Our target is peptide deformylase from Spirochaetota: MLNILTYGESILTEKANEITEFDQSLQRLIEEMHEAMQRDHGIGLAAPQVGTSKRLFIVGIDDEPLRVFINPHIVASSQETTELEEGCLSFPGLYFTVVRPLAVDIEAVDMHGKPFRISADGLLARVIQHEYDHLDGILFVDRVSPSKRKRALTHYGRMLKM

Our starting binder is a nanobody: QVQLVESGGALVQPGGSLRLSCAASGFTFSYRGMRWYRQAPGKEREWVAAISTGGRTTTYEDSVKGRFTISRDDARNTVYLQMNSLKPEDTAVYYCAAVGFGKRGLTRDPSVVQHWGQGTQVTVSS

Structure prediction before any mutation:
């Protein structure tokens, strides 16, 4: 079972690579990511968080089938934004408010390489944007002001020493 | 400012019924799994029931299955616990709890709880 990496690991701040082979190893990676996400009670997980530099994330919202996004591109974002308190499996126990577009359109391929496009809003749009950022090495602390980022990371660092 | 305010606790006779409510504010209620816990005198807080984001799936501690029903009204930002066939061993302070953003609502693990209410007392005695 995969370990979820926490803040400080360099891969979390790096840009992930496109997936070009849609084979059984990819299917096994997706299954293992799903198991790791469920173990840690998450609703979203990106491949860099499990030490894999691949453009892949999954979304598992309550009562919905698992969603798999491979080589994704957000192709439209709403002008309207919303505030939401977010958390991240790579920052256990850290929560704070992040402003993001209310809705997005995303294109991606599925685990068989078949293209798809969806329009998302609400919780799904929020999770998609959070996980998409991981593929570009962007963490949710990077989506707030520099002063708020500094306070969040200082708080998190104190939590680790406990 | 986040608030979870429980109400509806009372003294009831064995076999009676009671409905608890928990009004939520200060966060996006519809995006969170919700739960009820209880704590009897001299005991640790224990999980009672959970309801998924969206409300389609519910789970219960074994001793309350078939007697208690958790539900939610996202338009009113409120979670409920309907308690039927109450027993003296149900006597406890009942706490409403909100699961943190990004965490699954049906897990029993209390470490996923971000917000706790102050509690409401339920006493079952003759």
């Amino acid at each position: 079972m995969l370990n979820i990496l926490t803040y400080g690991e360099s891969i979390l701040t790096e840009k992930a690579n496109e997936i070009t082979e849609f084979d059984q190893s990819l299917q096994r990676l997706i299954e293992e990511m799903h198991e790791a996400m469920q173990r840690d009670h998450g609703i979203g997980l990106a491949a860099p968080q499990v030490g894999t530099s691949k453009r892949l994330f999954i979304v598992g919202i309550d009562d919905e089938p698992l969603r798999v996004f491979i080589n994704p591109h957000i192709v439209a974002s709403s002008q309207e934004t919303t505030e939401l308190e977010e958390g991240c499996l790579s920052f256990p126990g850290l929560y704070f408010t992040v402003v993001r577009p209310l809705a997005v359109d995303i294109e991606a391929v599925d685990m068989h390489g078949k293209p798809f496009r969806i329009s998302a809003d609400g919780l799904l749009a929020r999770v998609i944007q959070h996980e998409y950022d991981h593929l570009d090495g962007i963490l949710f602390v990077d989506r707030v002001s520099p002063s708020k980022r500094k306070r969040a990371l200082t708080h998190y660092g104190r939590m680790l020493k406990m | 400012q986040v608030q979870l305010v429980e109400s509806g606790g009372a003294l009831v006779q064995p076999g009676g019924s009671l409905r608890l409510s928990c009004a939520a504010s200060g966060f996006t209620f519809s995006y969170r799994g919700m739960r009820w816990y209880r704590q009897a005198p001299g005991k640790e807080r224990e999980w009672v029931a959970a309801i998924s984001t969206g409300g389609r799936t519910t789970t219960y501690e074994d001793s309350v299955k078939g007697r208690f029903t958790i539900s939610r009204d996202d338009a009113r930002n409120t979670v409920y616990l309907q308690m039927n066939s109450l027993k003296p061993e149900d006597t406890a302070v009942y706490y409403c709890a909100a699961v943190g953003f990004g965490k699954r609502g049906l897990t029993r693990d209390p470490s996923v709880v971000q917000h706790w209410g102050q509690g409401t007392q339920v006493t079952v005695s003759s």

Numbering runs sequentially along each chain, without an antibody scheme. The site is mostly loops. The binder's CDR1 lies against target L84, G122 and L123 and pairs with E85. CDR2 meets the target's acidic D62 and D63, while CDR3 spreads from target H41 and I43 across to the L84–E86 strand and Y95.

Everything here, structures and binding outcomes alike, is predicted by computer rather than measured. Each round mutates the best design so far, which we call the parent.

## Round 1: Y31L

We begin with Y31L in CDR1, and it ranks far worse. The tyrosine rests against target L84, G122 and L123 and hydrogen-bonds to the L123 backbone. With leucine, the binder cannot be placed reliably, hinting that hydrophobicity alone is not enough here. We keep the starting design.

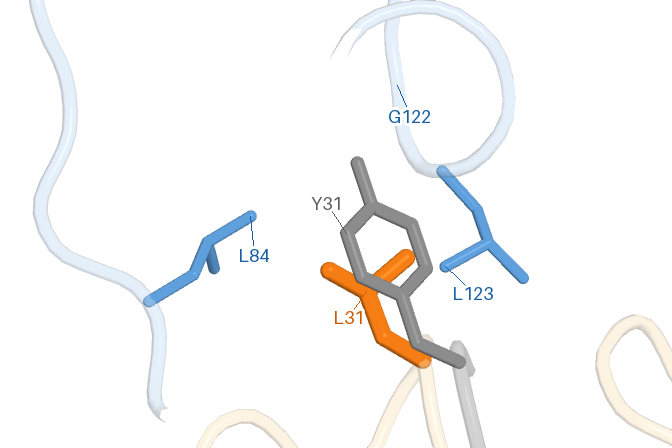
Y31L beside target L84, G122 and L123, with the old side chain in gray, the new one in orange and target residues in blue. Dashes in these pictures mark polar contacts in a single prediction; only those that persist from model to model count as bonds in the text.

## Round 2: Y31F and R104S

Now Y31F comes with R104S in CDR3, and predicted binding is greatly improved. Phenylalanine keeps the tyrosine's packing without its hydrogen bond. Serine preserves the backbone bond to target H41, but trades arginine's contacts with H41 and G60 for a hydrogen bond to D62, which binder L106 now touches too. The smaller residue may let the loop settle against D62, though this round cannot separate the mutations. Both carry forward.

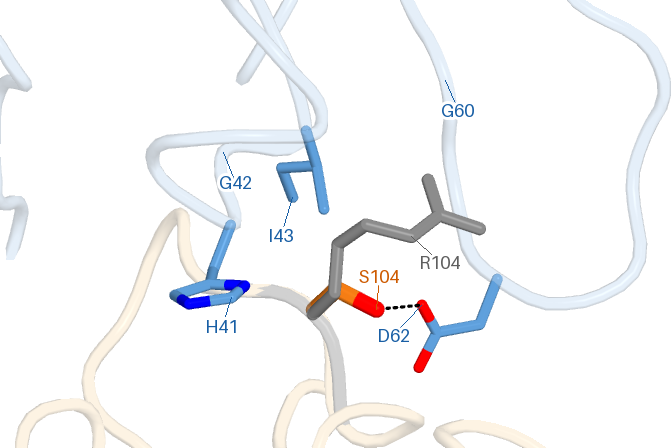
R104S with target H41, G42, I43, G60 and D62.

## Round 3: T28Q and F31N

With T28Q and F31N in CDR1, the modelled interface deteriorates sharply. Glutamine touches target L84 as threonine does. Asparagine, however, retains only L123 of the ring's partners, and binder F101 loses target L84. A small polar group probably covers this hydrophobic patch poorly, although T28Q may share the blame. The parent stays.

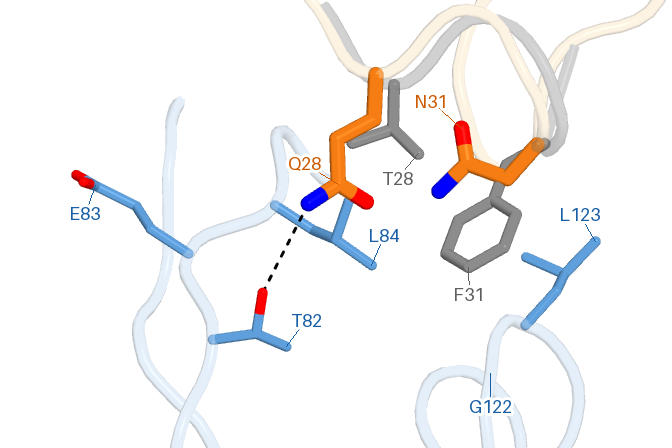
T28Q and F31N near target L84, G122 and L123.

## Round 4: F101P

F101P, in CDR3, is predicted to boost binding. Phenylalanine reaches target L84, E85, E86, L123 and R126. Proline keeps E85 and E86 and adds Y95, while binder T53 settles against target D62. So a shorter reach can do better, perhaps because proline stiffens the loop in a suitable shape. This becomes the parent.

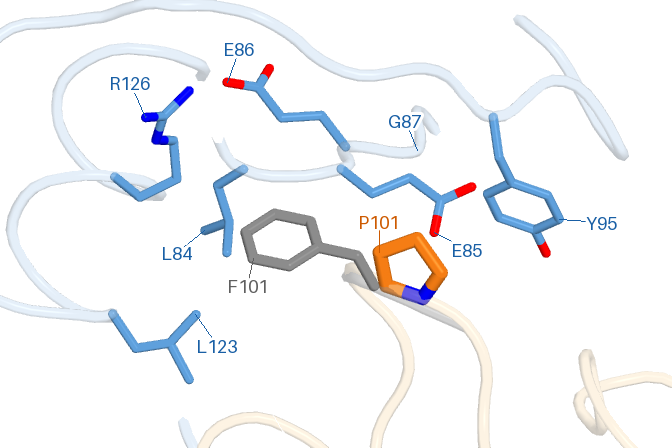
F101P among target L84, E85, E86, Y95, L123 and R126.

## Round 5: R56K

R56K in CDR2 leaves predicted binding essentially unchanged. Lysine still lies against target D63 and bonds to it through its own backbone. Arginine's additional bond to the D63 backbone disappears, so it seems dispensable. We stay with R56.

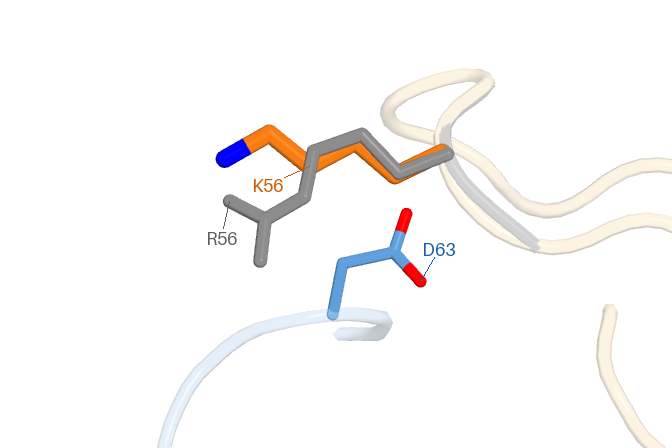
R56K beside target D63.

## Round 6: R32I and K103V

Combine R32I in CDR1 with K103V in CDR3, and predicted binding is greatly reduced. Isoleucine cannot replace arginine's salt bridge to target E85. Valine drops lysine's bond to the target D40 backbone and only grazes H41, I43 and Y95. Binder T28 and T53 lose contacts too. Either shortened, uncharged side chain could be responsible, and neither is kept.

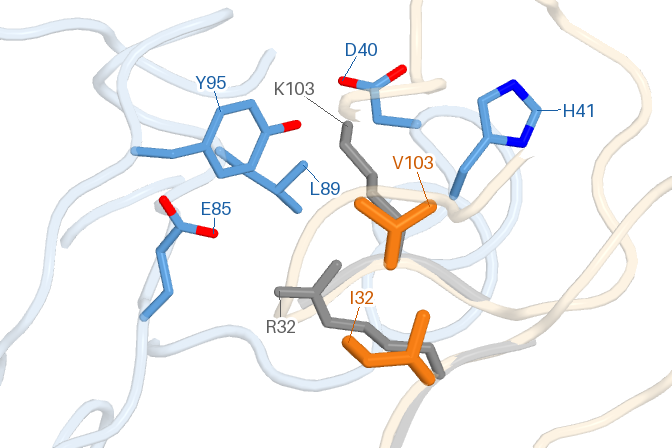
R32I and K103V with target D40, H41, E85, L89 and Y95.

## Round 7: F31I

F31I ranks worse than the parent. Isoleucine holds target L84 and L123 but misses G122, and binder T53 no longer nestles against target D62. Taken with the leucine result, this suggests a flat ring fits the patch better than a branched chain. F31 remains.

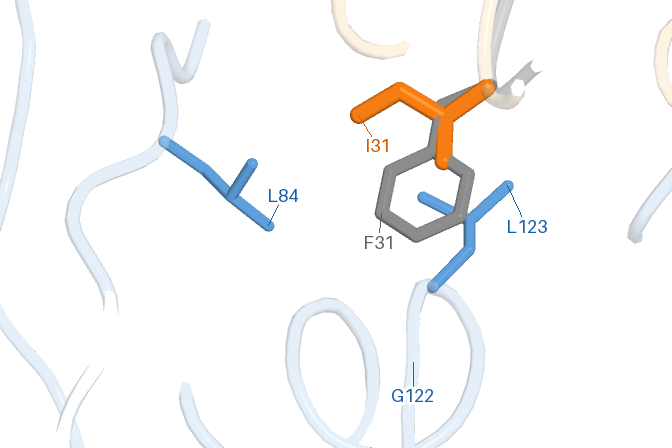
F31I against target L84, G122 and L123.

## Round 8: S52E

In CDR2, S52E is predicted to diminish binding. Serine touches target D62 and hydrogen-bonds to D63. Glutamate brings a negative charge close to both, and binder R56 loses its hydrogen bonds with D63. Repulsion is a likely cause, possibly along with size. We keep serine.

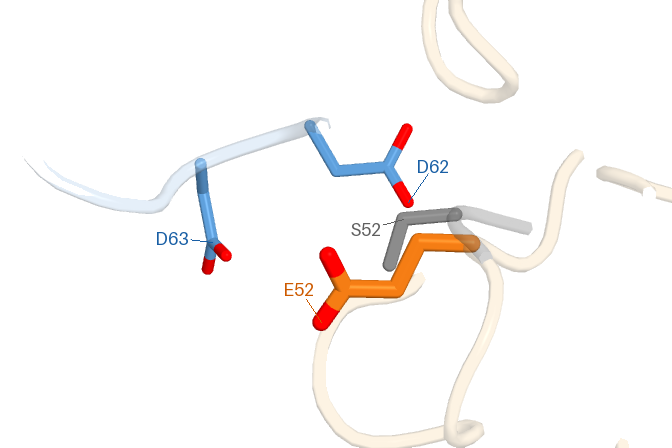
S52E next to target D62 and D63.

## Round 9: S52H

What about S52H? It ranks far worse. Serine's close fit against target D62 and D63 gives way to a complex too uncertain to interpret. Histidine is not acidic, so we can suspect that bulk also matters here. The parent stands.

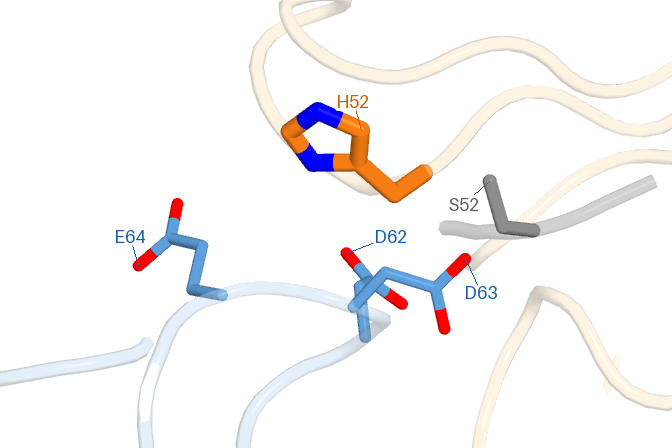
S52H near target D62, D63 and E64.

## Round 10: R32K and G54H

Next come R32K in CDR1 and G54H in CDR2, and the modelled interface deteriorates severely. In the parent, R32 pairs with target E85 and G54 just brushes target D63. The variant has no dependable placement, so contacts cannot tell us why. Lysine may reach E85 less well, or histidine may disturb a turn that needs glycine. Both are dropped.

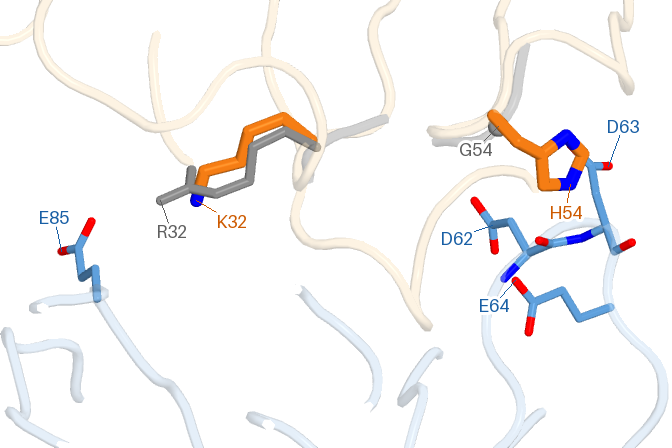
R32K and G54H, laid onto the parent's pose, with target D62, D63, E64 and E85.

## Round 11: K103Y

With K103Y in CDR3, predicted binding is improved. Lysine touches target H41 and bonds to the D40 backbone. Tyrosine gives up that bond, keeps H41, and extends to L89 and Y95. A broad ring plausibly suits these aromatic and hydrophobic neighbours better than a flexible, charged chain. Y103 joins the parent.

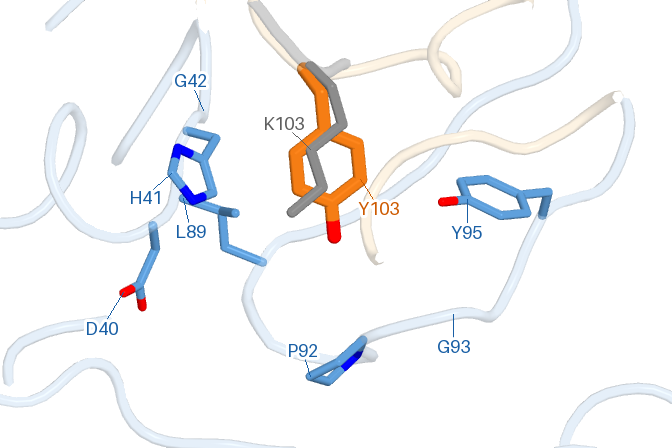
K103Y among target D40, H41, L89 and Y95.

## Round 12: S52Q and P101T

Together, S52Q and P101T are predicted to diminish binding greatly. They replace the serine that bonds to target D63 and the proline lying on target E85, E86 and Y95, and no trustworthy arrangement emerges. Extra bulk in CDR2 and a looser CDR3 are both possible causes. Neither mutation carries forward.

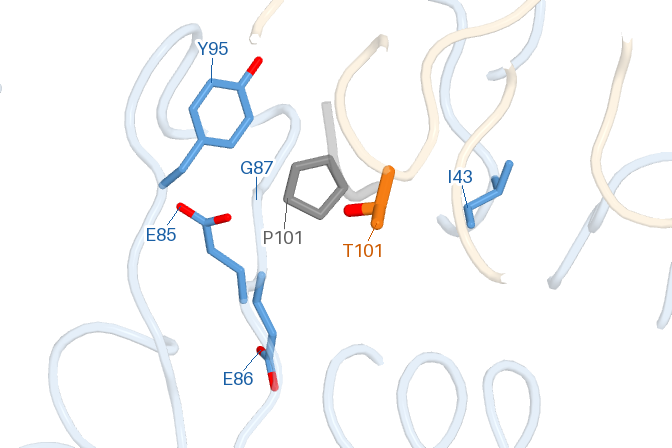
P101T, laid onto the parent's pose, with target I43, E85, E86, G87 and Y95.

## Round 13: S52K and R56L

The CDR2 pair S52K and R56L ranks far worse. Lysine does form a salt bridge with target D63, in place of serine's hydrogen bond. But leucine scarcely reaches D63, losing arginine's hydrogen bonds, and binder T53 loses its backbone bond to target D62. Matching charge apparently cannot offset the disrupted network, whichever mutation disrupts it. We keep the parent.

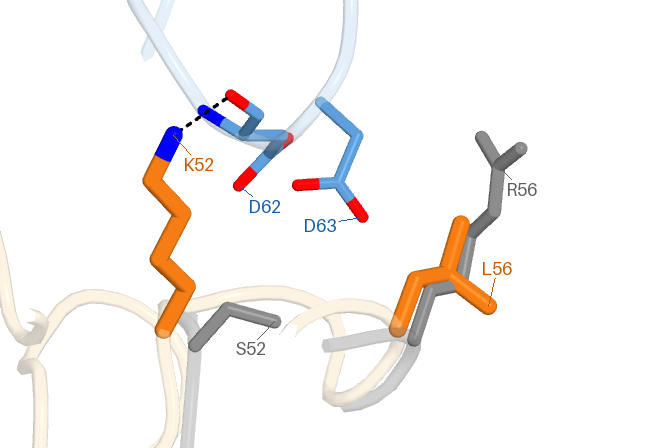
S52K and R56L beside target D62 and D63.

## Round 14: F31Y

F31Y restores the starting residue, and predicted binding is about the same. Both rings cover target L84, G122 and L123, so the hydroxyl seems to add little. This also points to R104S as the likelier source of the gain in round 2, although the background has since changed. F31 stays.

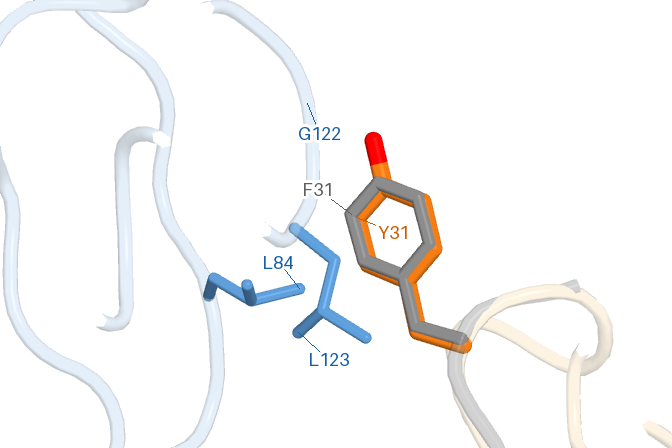
F31Y against target L84, G122 and L123.

## Round 15: P101Y and S104R

Put P101Y and S104R into CDR3, and predicted binding is sharply reduced. Tyrosine spreads over target L84 through G87, L123 and R126, but leaves Y95. Arginine leans on target H41 and G42 and lacks serine's bond to D62. Meanwhile binder Y103 loses target Y95, L106 loses D62, and T107 loses its bond to H41. The larger pair appears to unsettle the rest of the loop, and it is not kept.

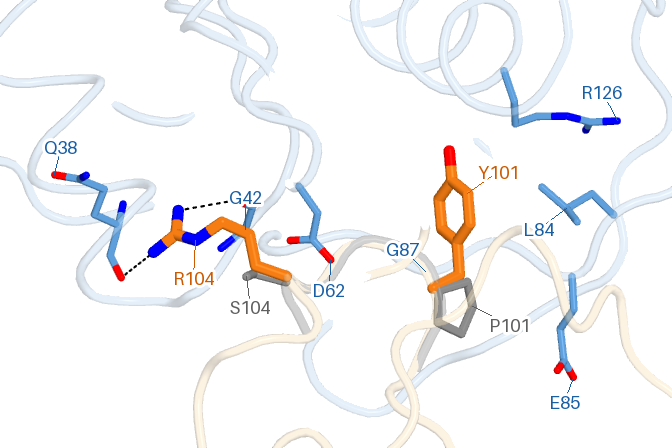
P101Y and S104R with target G42, D62, L84, E85, G87 and R126.

## Round 16: T53R

With T53R in CDR2, the modelled interface deteriorates. Arginine keeps the backbone bond to target D62, adds a salt bridge to it and touches L123. Other contacts appear too, but binder S52 loses its hydrogen bond to target D63, and R56 loses part of its hold there. Those losses seem to outweigh the gains, so T53 remains.

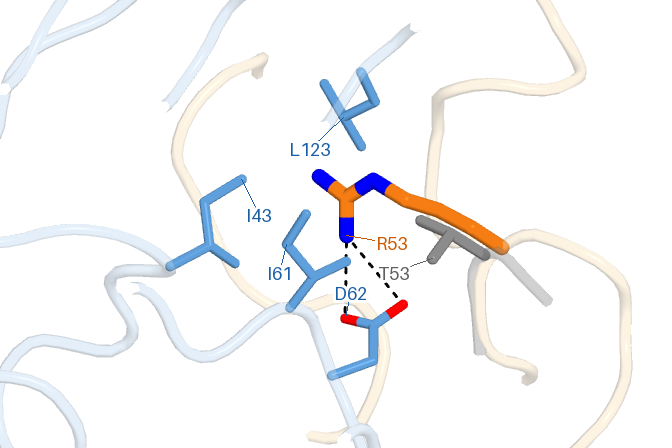
T53R with target I43, I61, D62 and L123.

## What this target wants

Our best design comes from round 11. It carries Y31F, F101P, K103Y and R104S, ranks far better than the start, and has a confidently predicted interface.

Here is its sequence: QVQLVESGGALVQPGGSLRLSCAASGFTFSFRGMRWYRQAPGKEREWVAAISTGGRTTTYEDSVKGRFTISRDDARNTVYLQMNSLKPEDTAVYYCAAVGPGYSGLTRDPSVVQHWGQGTQVTVSS

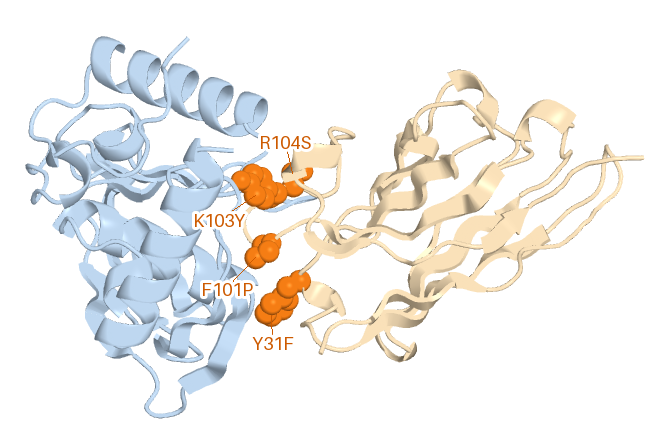
The final complex, with the target in pale blue, the binder in pale orange and the side chains that differ from the start as orange spheres.

In CDR1, the predictions favor an aromatic ring at binder position 31, either phenylalanine or tyrosine, over target L84, G122 and L123. They also support keeping R32 opposite target E85, though it is only ever replaced alongside another mutation.

In CDR3, they favor compact proline at 101 against target E85, E86 and Y95, tyrosine at 103 across target H41, L89 and Y95, and probably a small hydrogen-bonding residue at 104 facing target D62. The backbones of binder G102 and S104 tie this loop to target I43 and H41.

In CDR2, they favor small, polar S52 and the existing hydrogen bonds from S52, T53, R56 and T57 to the target's D62–D63 pair, with lysine tolerated at 56.

They disfavor branched aliphatic residues at 31 and acidic or bulky ones at 52. And as we have seen, a new salt bridge or broader packing can still rank worse when neighbouring residues lose their hold.